Q: The target is ribosomal-protein-alanine N-acetyltransferase from the Terrabacteria group.

Target sequence: MAITIEAVFGNLPVLETERTILRKLQFQDAEDMFLYGSDPEVSRYTTWPPHQSLEGTRRFIETVLNAYEEQKIASWAIEDKHSRKMIGTAGFVNWNTAHSRAELGYALSREFWKRGYMTEIVKRIVDFGFNEMKLVRIEARCHPDNIGSARVMEKSGMQFEGILRKHMYVKGEYQDVKMYSIIHEALDG

Starting minibinder: MTEEERREQLKWEMDLGFRVMMRMYRALKEAPEGDEYARERFEFHKEVFLEAKRKFEEFMASR

Structure prediction before any mutation:
């Protein structure tokens, strides 16, 4: 059968890592999401501005829930197994099915930075992308100054491919981005 | 949006705003003295709560 977005994301699967559960976002996540999403340090290098209100956070959650209902590509909420807090989001931000490639994106509460959490999560999502989505190529981009994100991508086995000059218009500016990728081992070469 | 749905949304925003403010307050109390980041985070969430509270009270008073 042909691999389609609906075949994979029609009912978002639950994924697990050693320390986390990747599950559907829920309205009950609003408190935790507003906490990290309103943190200027968390959004410093994201395409979205810090959350300014609970209403804005609620609208974001509604957008994601609608994507689940419409069987569209959508992000996972990250639940920490120990604290049971919702600590971030991760997933694919686009999927070009014709070319078997997708781009991943993520955000993590500052409390959990530099503890190996995001690397652990990214590796699990990359495995899902290769095995369940049948991807050949998985990409990730980051702001050149986002050393933490670049480190996560490198530790996850991704390779730096270069700087895309003035690639994105973000927060009122044209920004360079660093491009990373990982290729399915059996198809690399 | 119905009047009852509006009331529930405003109450939800006020209640959650309070909980988030209190999490930031506890974090501020545990932070080293003079931690401006912790102070700014608490002050931001205090203002979010107070605005949500004001909106709820105005709605209830207008009913």
């Amino acid at each position: 059968m042909a691999i389609t977005i609906e075949a994979v994301f029609g009912n978002l699967p639950v994924l697990e890592t050693e320390r986390t559960i990747l599950r559907k976002l829920q309205f009950q996540d609003a408190e935790d999401m507003f906490l990290y999403g309103s943190d200027p340090e968390v959004s410093r290098y994201t395409t979205w501005p810090p959350h300014q209100s609970l209403e804005g956070t609620r609208r974001f959650i509604e957008t994601v829930l609608n994507a689940y209902e419409e069987q569209k590509i959508a992000s996972w909420a990250i639940e920490d197994k120990h604290s049971r807090k919702m600590i971030g989001t991760a997933g694919f931000v686009n999927w070009n099915t014709a070319h078997s490639r997708a781009e991943l994106g993520y955000a993590l509460s500052r409390e959990f930075w530099k503890r190996g959490y995001m690397t652990e999560i990214v590796k699990r999502i990359v495995d899902f992308g290769f095995n369940e989505m049948k991807l050949v190529r998985i990409e990730a981009r980051c702001h050149p100054d986002n050393i933490g994100s670049a480190r996560v991508m490198e530790k996850s086995g991704m390779q730096f491919e270069g700087i895309l000059r003035k690639h994105m218009y973000v927060k009122g500016e044209y920004q360079d981005v660093k491009m990373y990728s990982i290729i399915h081992e059996a198809l690399d070469g | 949006m119905t009047e009852e749905e509006r009331r529930e949304q405003l109450k939800w925003e006020m209640d959650l705003g309070f909980r988030v403010m209190m999490r930031m307050y506890r974090a501020l109390k545990e932070a080293p003295e003079g931690d401006e980041y912790a102070r700014e985070r608490f002050e931001f969430h205090k203002e979010v709560f107070l605005e949500a509270k004001r909106k709820f009270e105005e709605f209830m008073a207008s009913r």

A: All structures and binding effects discussed here are computed predictions, not measurements.

Q: What does R41->N do in the binder's second helix?

A: It is predicted to weaken binding. Neither this mutant nor the start is placed reliably on the target, so contacts cannot say why. The start remains the working design.

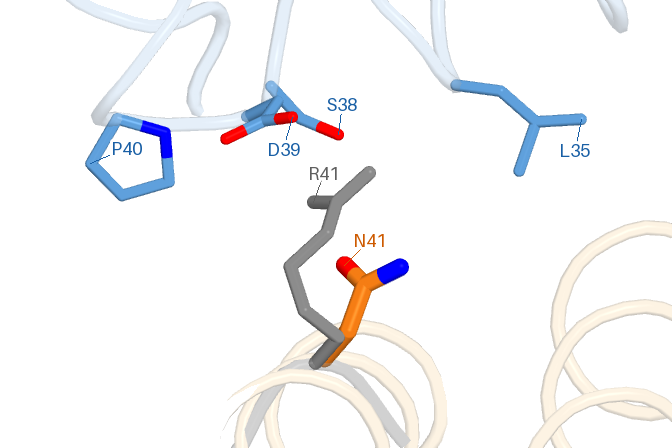
R41->N is shown with target L35, S38, D39 and P40, with the old side chain gray, the new one orange and target residues blue. Throughout, dashed lines are the polar contacts of just the one model drawn; only those that persist from model to model count as bonds in the text.

Q: How about R19->I + R41->I, one swap in each helix?

A: Predicted binding is reduced, and both arginines stay. The pair trades positive charges for branched hydrophobic groups, but the binding mode is too uncertain to interpret.

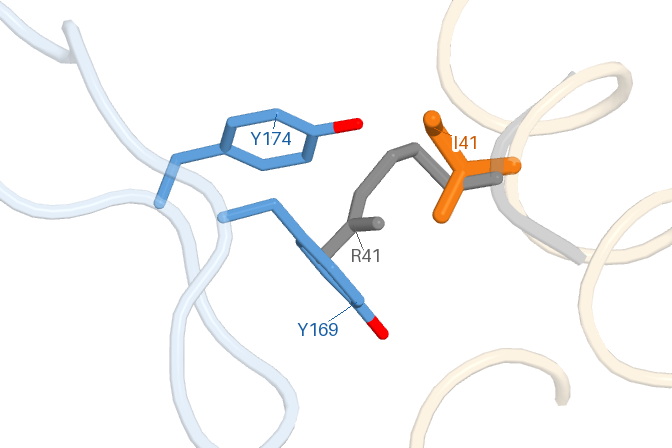
R41->I appears with target Y169 and Y174, with the old binder superimposed on the new pose.

Q: And an aromatic ring there, R41->Y?

A: This mutant is also predicted to bind worse, again without a dependable pose. Arginine is preferred to both a small amide and a large ring, so it stays.

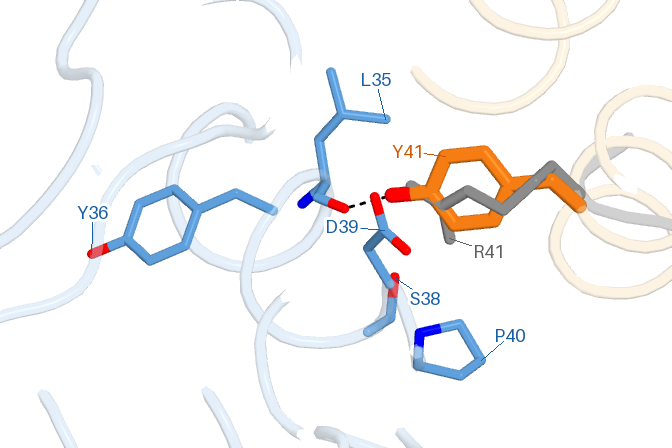
R41->Y is shown with target L35, Y36, S38, D39 and P40.

Q: What happens with V20->L + H45->A?

A: The pair is predicted to be deleterious and is dropped. It enlarges a side chain in the first helix and trims one in the second. Their effects cannot be separated, and placement remains uncertain.

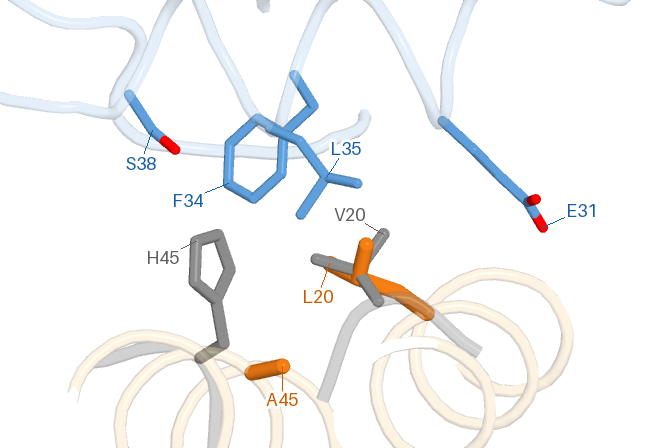
V20->L + H45->A is shown with target E31, F34, L35 and S38.

Q: What about two tryptophans, Q9->W + H45->W?

A: They are predicted to weaken binding, so neither is kept. Extra bulk on both helices yields no trustworthy interface to examine.

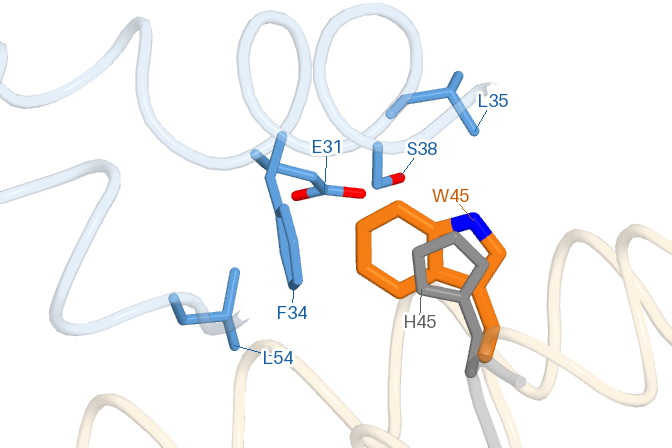
H45->W appears with target E31, F34, L35, S38 and L54.

Q: How does V20->T + M24->L fare?

A: It is predicted to bind worse than the start and is set aside. The first helix gains a hydroxyl and exchanges a flexible methionine for leucine, but the unsettled pose offers no explanation.

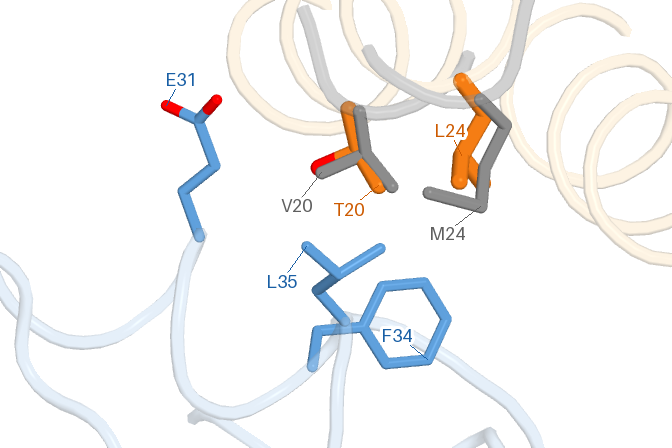
V20->T + M24->L is shown with target E31, F34 and L35.

Q: And Y37->L, in the second helix?

A: Predicted binding is reduced, so the tyrosine stays. Leucine lacks both its ring and its hydroxyl, though there are no reliable contacts to show whether either loss is responsible.

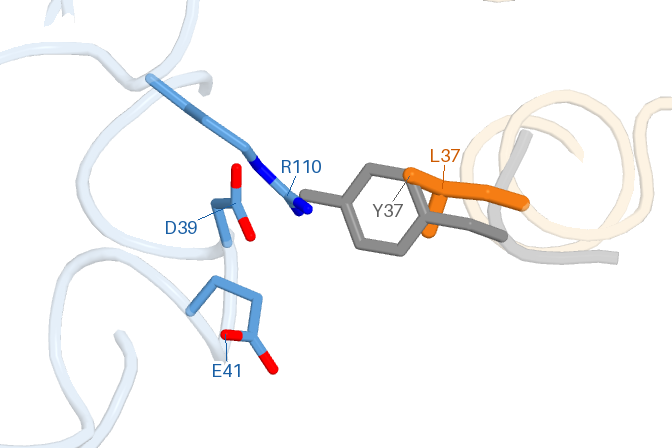
Y37->L appears with target D39, E41 and R110.

Q: What does Q9->I + D15->N do in the first helix?

A: It is predicted to strengthen binding and becomes the working design. The binder now has a credible pose, in which its I9 just grazes target R58 and its N15 has no consistent partner. Added hydrophobicity or the removal of a negative charge might help, but neither swap can take the credit alone.

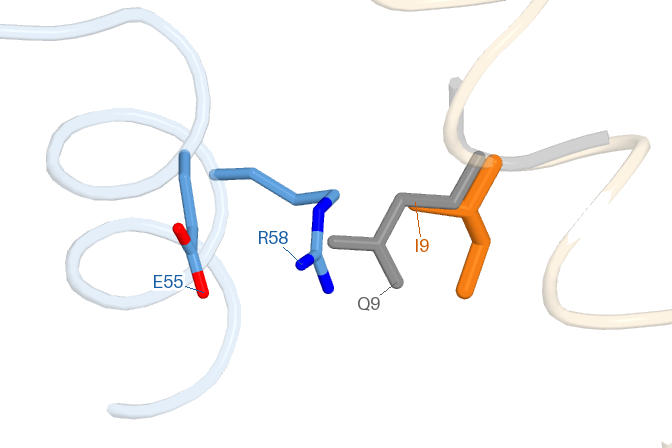
Q9->I is shown with target E55 and R58.

Q: On that background, what about M24->Q + K46->R?

A: Predicted binding is improved, and both swaps carry forward. Binder residue 24 rests against target L35 as either methionine or glutamine, while residue 46 has no lasting target contact before or after. The contacts leave this gain unexplained.

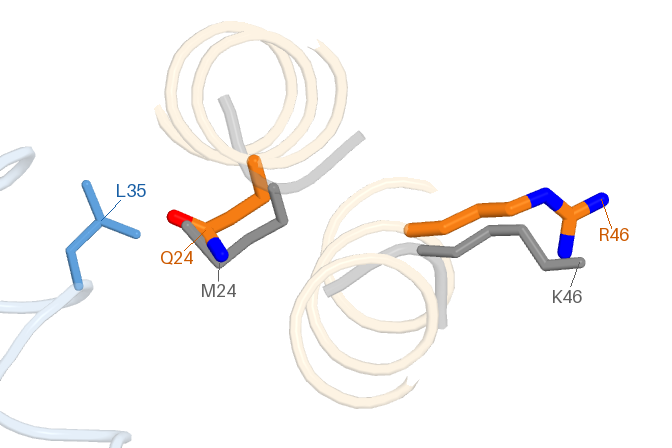
M24->Q + K46->R is shown with target L35.

Q: What is the effect of M14->R?

A: It is predicted to be beneficial and joins the working design. Neither side chain at this first-helix position steadily touches the target. A charged residue may suit a site away from the interface better than methionine, but that is conjecture.

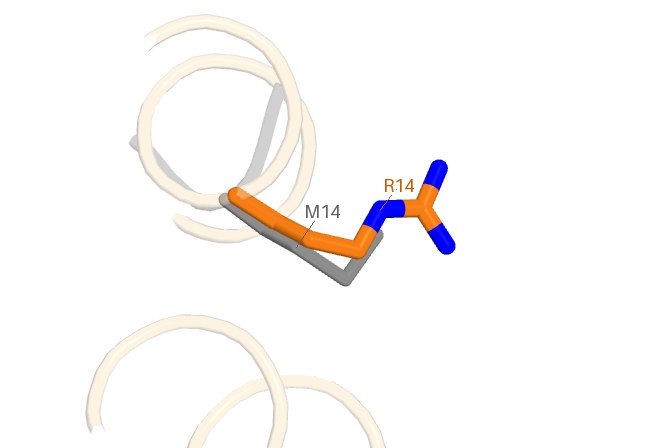
M14->R is shown with no target residue near enough to draw.

Q: What if H45->A is now made by itself?

A: The mutant is predicted to bind better and becomes the working design. Binder H45 lies against target F34 and L35 and hydrogen-bonds to S38. Alanine gives all this up, and binder F44 also loses its contact with target S38.

Perhaps histidine crowds this patch, or its polar ring is costly to bury beside hydrophobic residues. The same swap is part of a deleterious pair with V20->L in the starting sequence, so a pair's result need not apply to each member in another background.

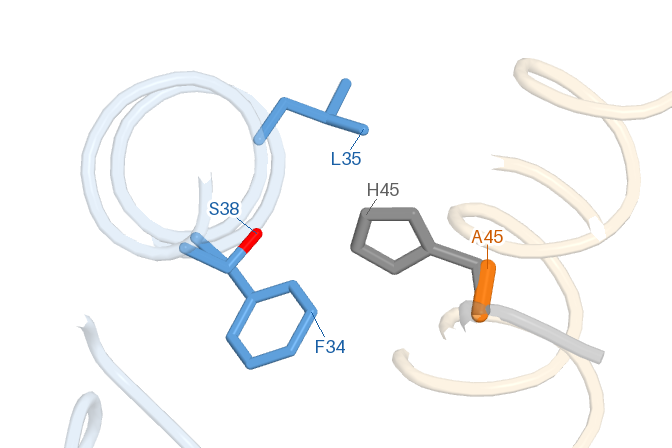
H45->A appears with target F34, L35 and S38.

Q: How about Q24->V + R41->H?

A: Predicted binding is greatly reduced, and both swaps are discarded. Binder R41 hydrogen-bonds to the backbone of target L35 and S38 and to the S38 side chain, and leans on D39. Histidine keeps a bond to S38 and touches L35, S38, D39 and P40, but the backbone bonds disappear. Binder V24 only brushes target L35, where glutamine packs.

Elsewhere, binder Y37 trades target D39 and R110 for E41, binder F44 trades F34 for S38, and binder R19 gains packing against target E31. Arginine's reach and multiple hydrogen-bond donors plausibly anchor this region, although the valine may share the blame.

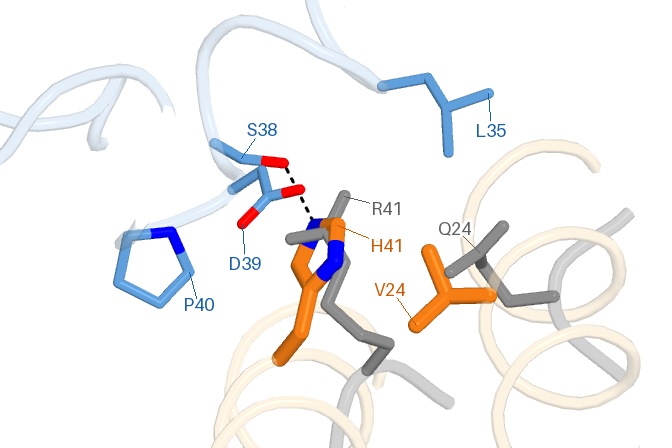
Q24->V + R41->H is shown with target L35, S38, D39 and P40.

Q: What does E13->D + R19->M do?

A: It is predicted to weaken binding sharply, so the working design stands. Binder E13 forms a salt bridge with target R58 and lies along L54 and E55. The shorter aspartate keeps the bridge and L54 but loses E55, and binder I9 comes away from target R58.

Meanwhile, methionine replaces binder R19's salt bridge to target E31 with a glancing contact. Lost reach, lost charge pairing or both could account for the drop.

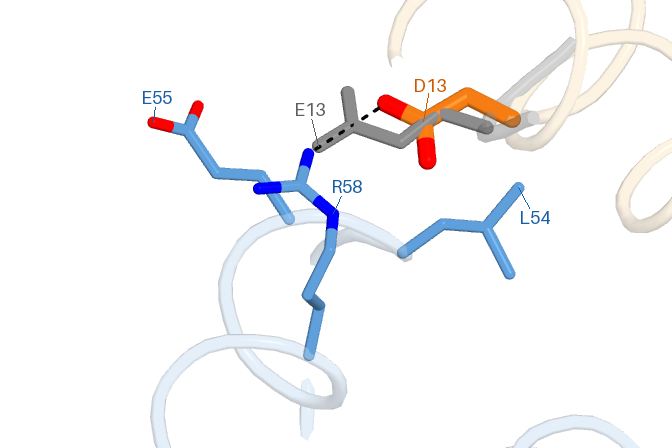
E13->D appears with target L54, E55 and R58.

Q: And a positive charge, I9->K?

A: That is predicted to be deleterious, and isoleucine stays. Lysine still packs against target R58 and adds a salt bridge to target E62, while binder E13 gains packing against R58. However, the new charge sits close to that positive arginine, and repulsion may outweigh the gains.

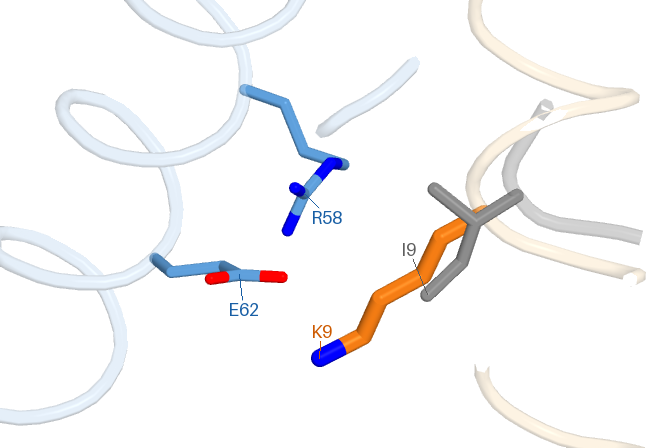
I9->K is shown with target R58 and E62.

Q: What happens with G17->I + Y37->L?

A: This mutant is predicted to bind far worse and is rejected. It no longer has a reliable pose. In the working design, binder G17 lightly touches target L54, so isoleucine may not fit there. Binder Y37 hydrogen-bonds to target D39 and rests against R110, and leucine's side chain cannot make that bond. Y37->L alone is also unfavorable in the starting sequence, but its share of this larger loss is unknown.

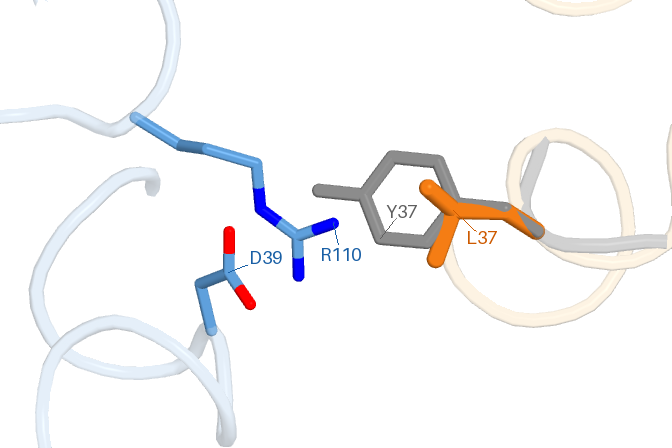
Y37->L appears with target D39 and R110, with the mutant superimposed on the earlier design's pose.

Q: What about I9->L?

A: Predicted binding is reduced, so I9 is retained. Both isomers pack against target R58, and binder R19 even gains packing against target E31. The contacts do not explain the loss, though isoleucine's branching may fit the site better.

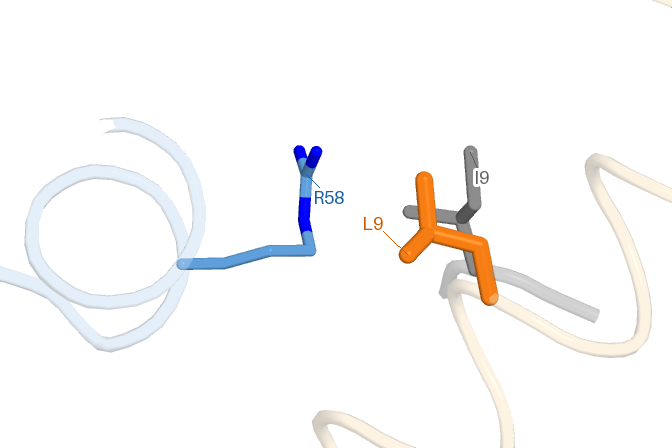
I9->L is shown with target R58.

Q: Which design is best overall?

A: It carries Q9->I + M14->R + D15->N + M24->Q + H45->A + K46->R. It is predicted to bind far better than the start, and its interface is modelled with confidence.

Final sequence: MTEEERREILKWERNLGFRVMMRQYRALKEAPEGDEYARERFEFAREVFLEAKRKFEEFMASR

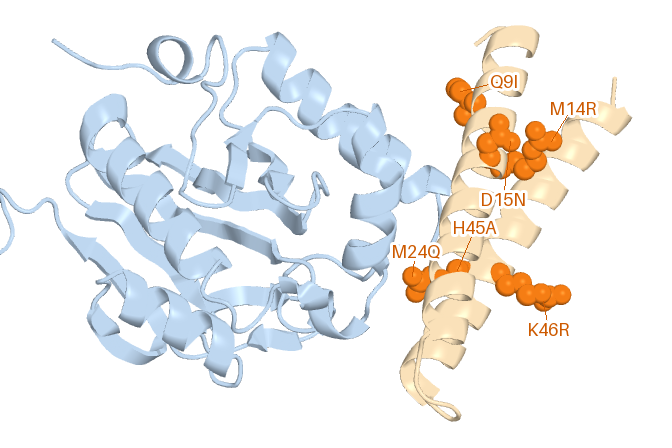
The whole final complex shows the target in pale blue, the binder in pale orange and the side chains changed from the start as orange spheres.

Q: So what does this target want from a binder?

A: The predictions favor hydrophobic packing around target A30, F34, L35 and L54, supplied by binder W12, L16, V20, F44 and V48, with Q24 also against L35. Complementary charges border this patch. Binder E13 pairs with target R58, binder R19 and R23 with target E31, R23 also with target D32, and binder K55 with target E55. Several of these positions are never varied, so their roles rest on the modelled structure alone.

On the binder's second helix, the predictions favor arginine at 41, bonding to target L35 and S38, tyrosine at 37, bonding to target D39, and a small alanine over histidine at 45. On the first, isoleucine at 9 suits target R58 better than lysine or leucine.

They argue against replacing binder R41 or Y37 and, on the evidence of paired swaps only, against shortening E13, neutralizing R19 or adding bulk at G17. Extra contacts do not by themselves improve predicted binding.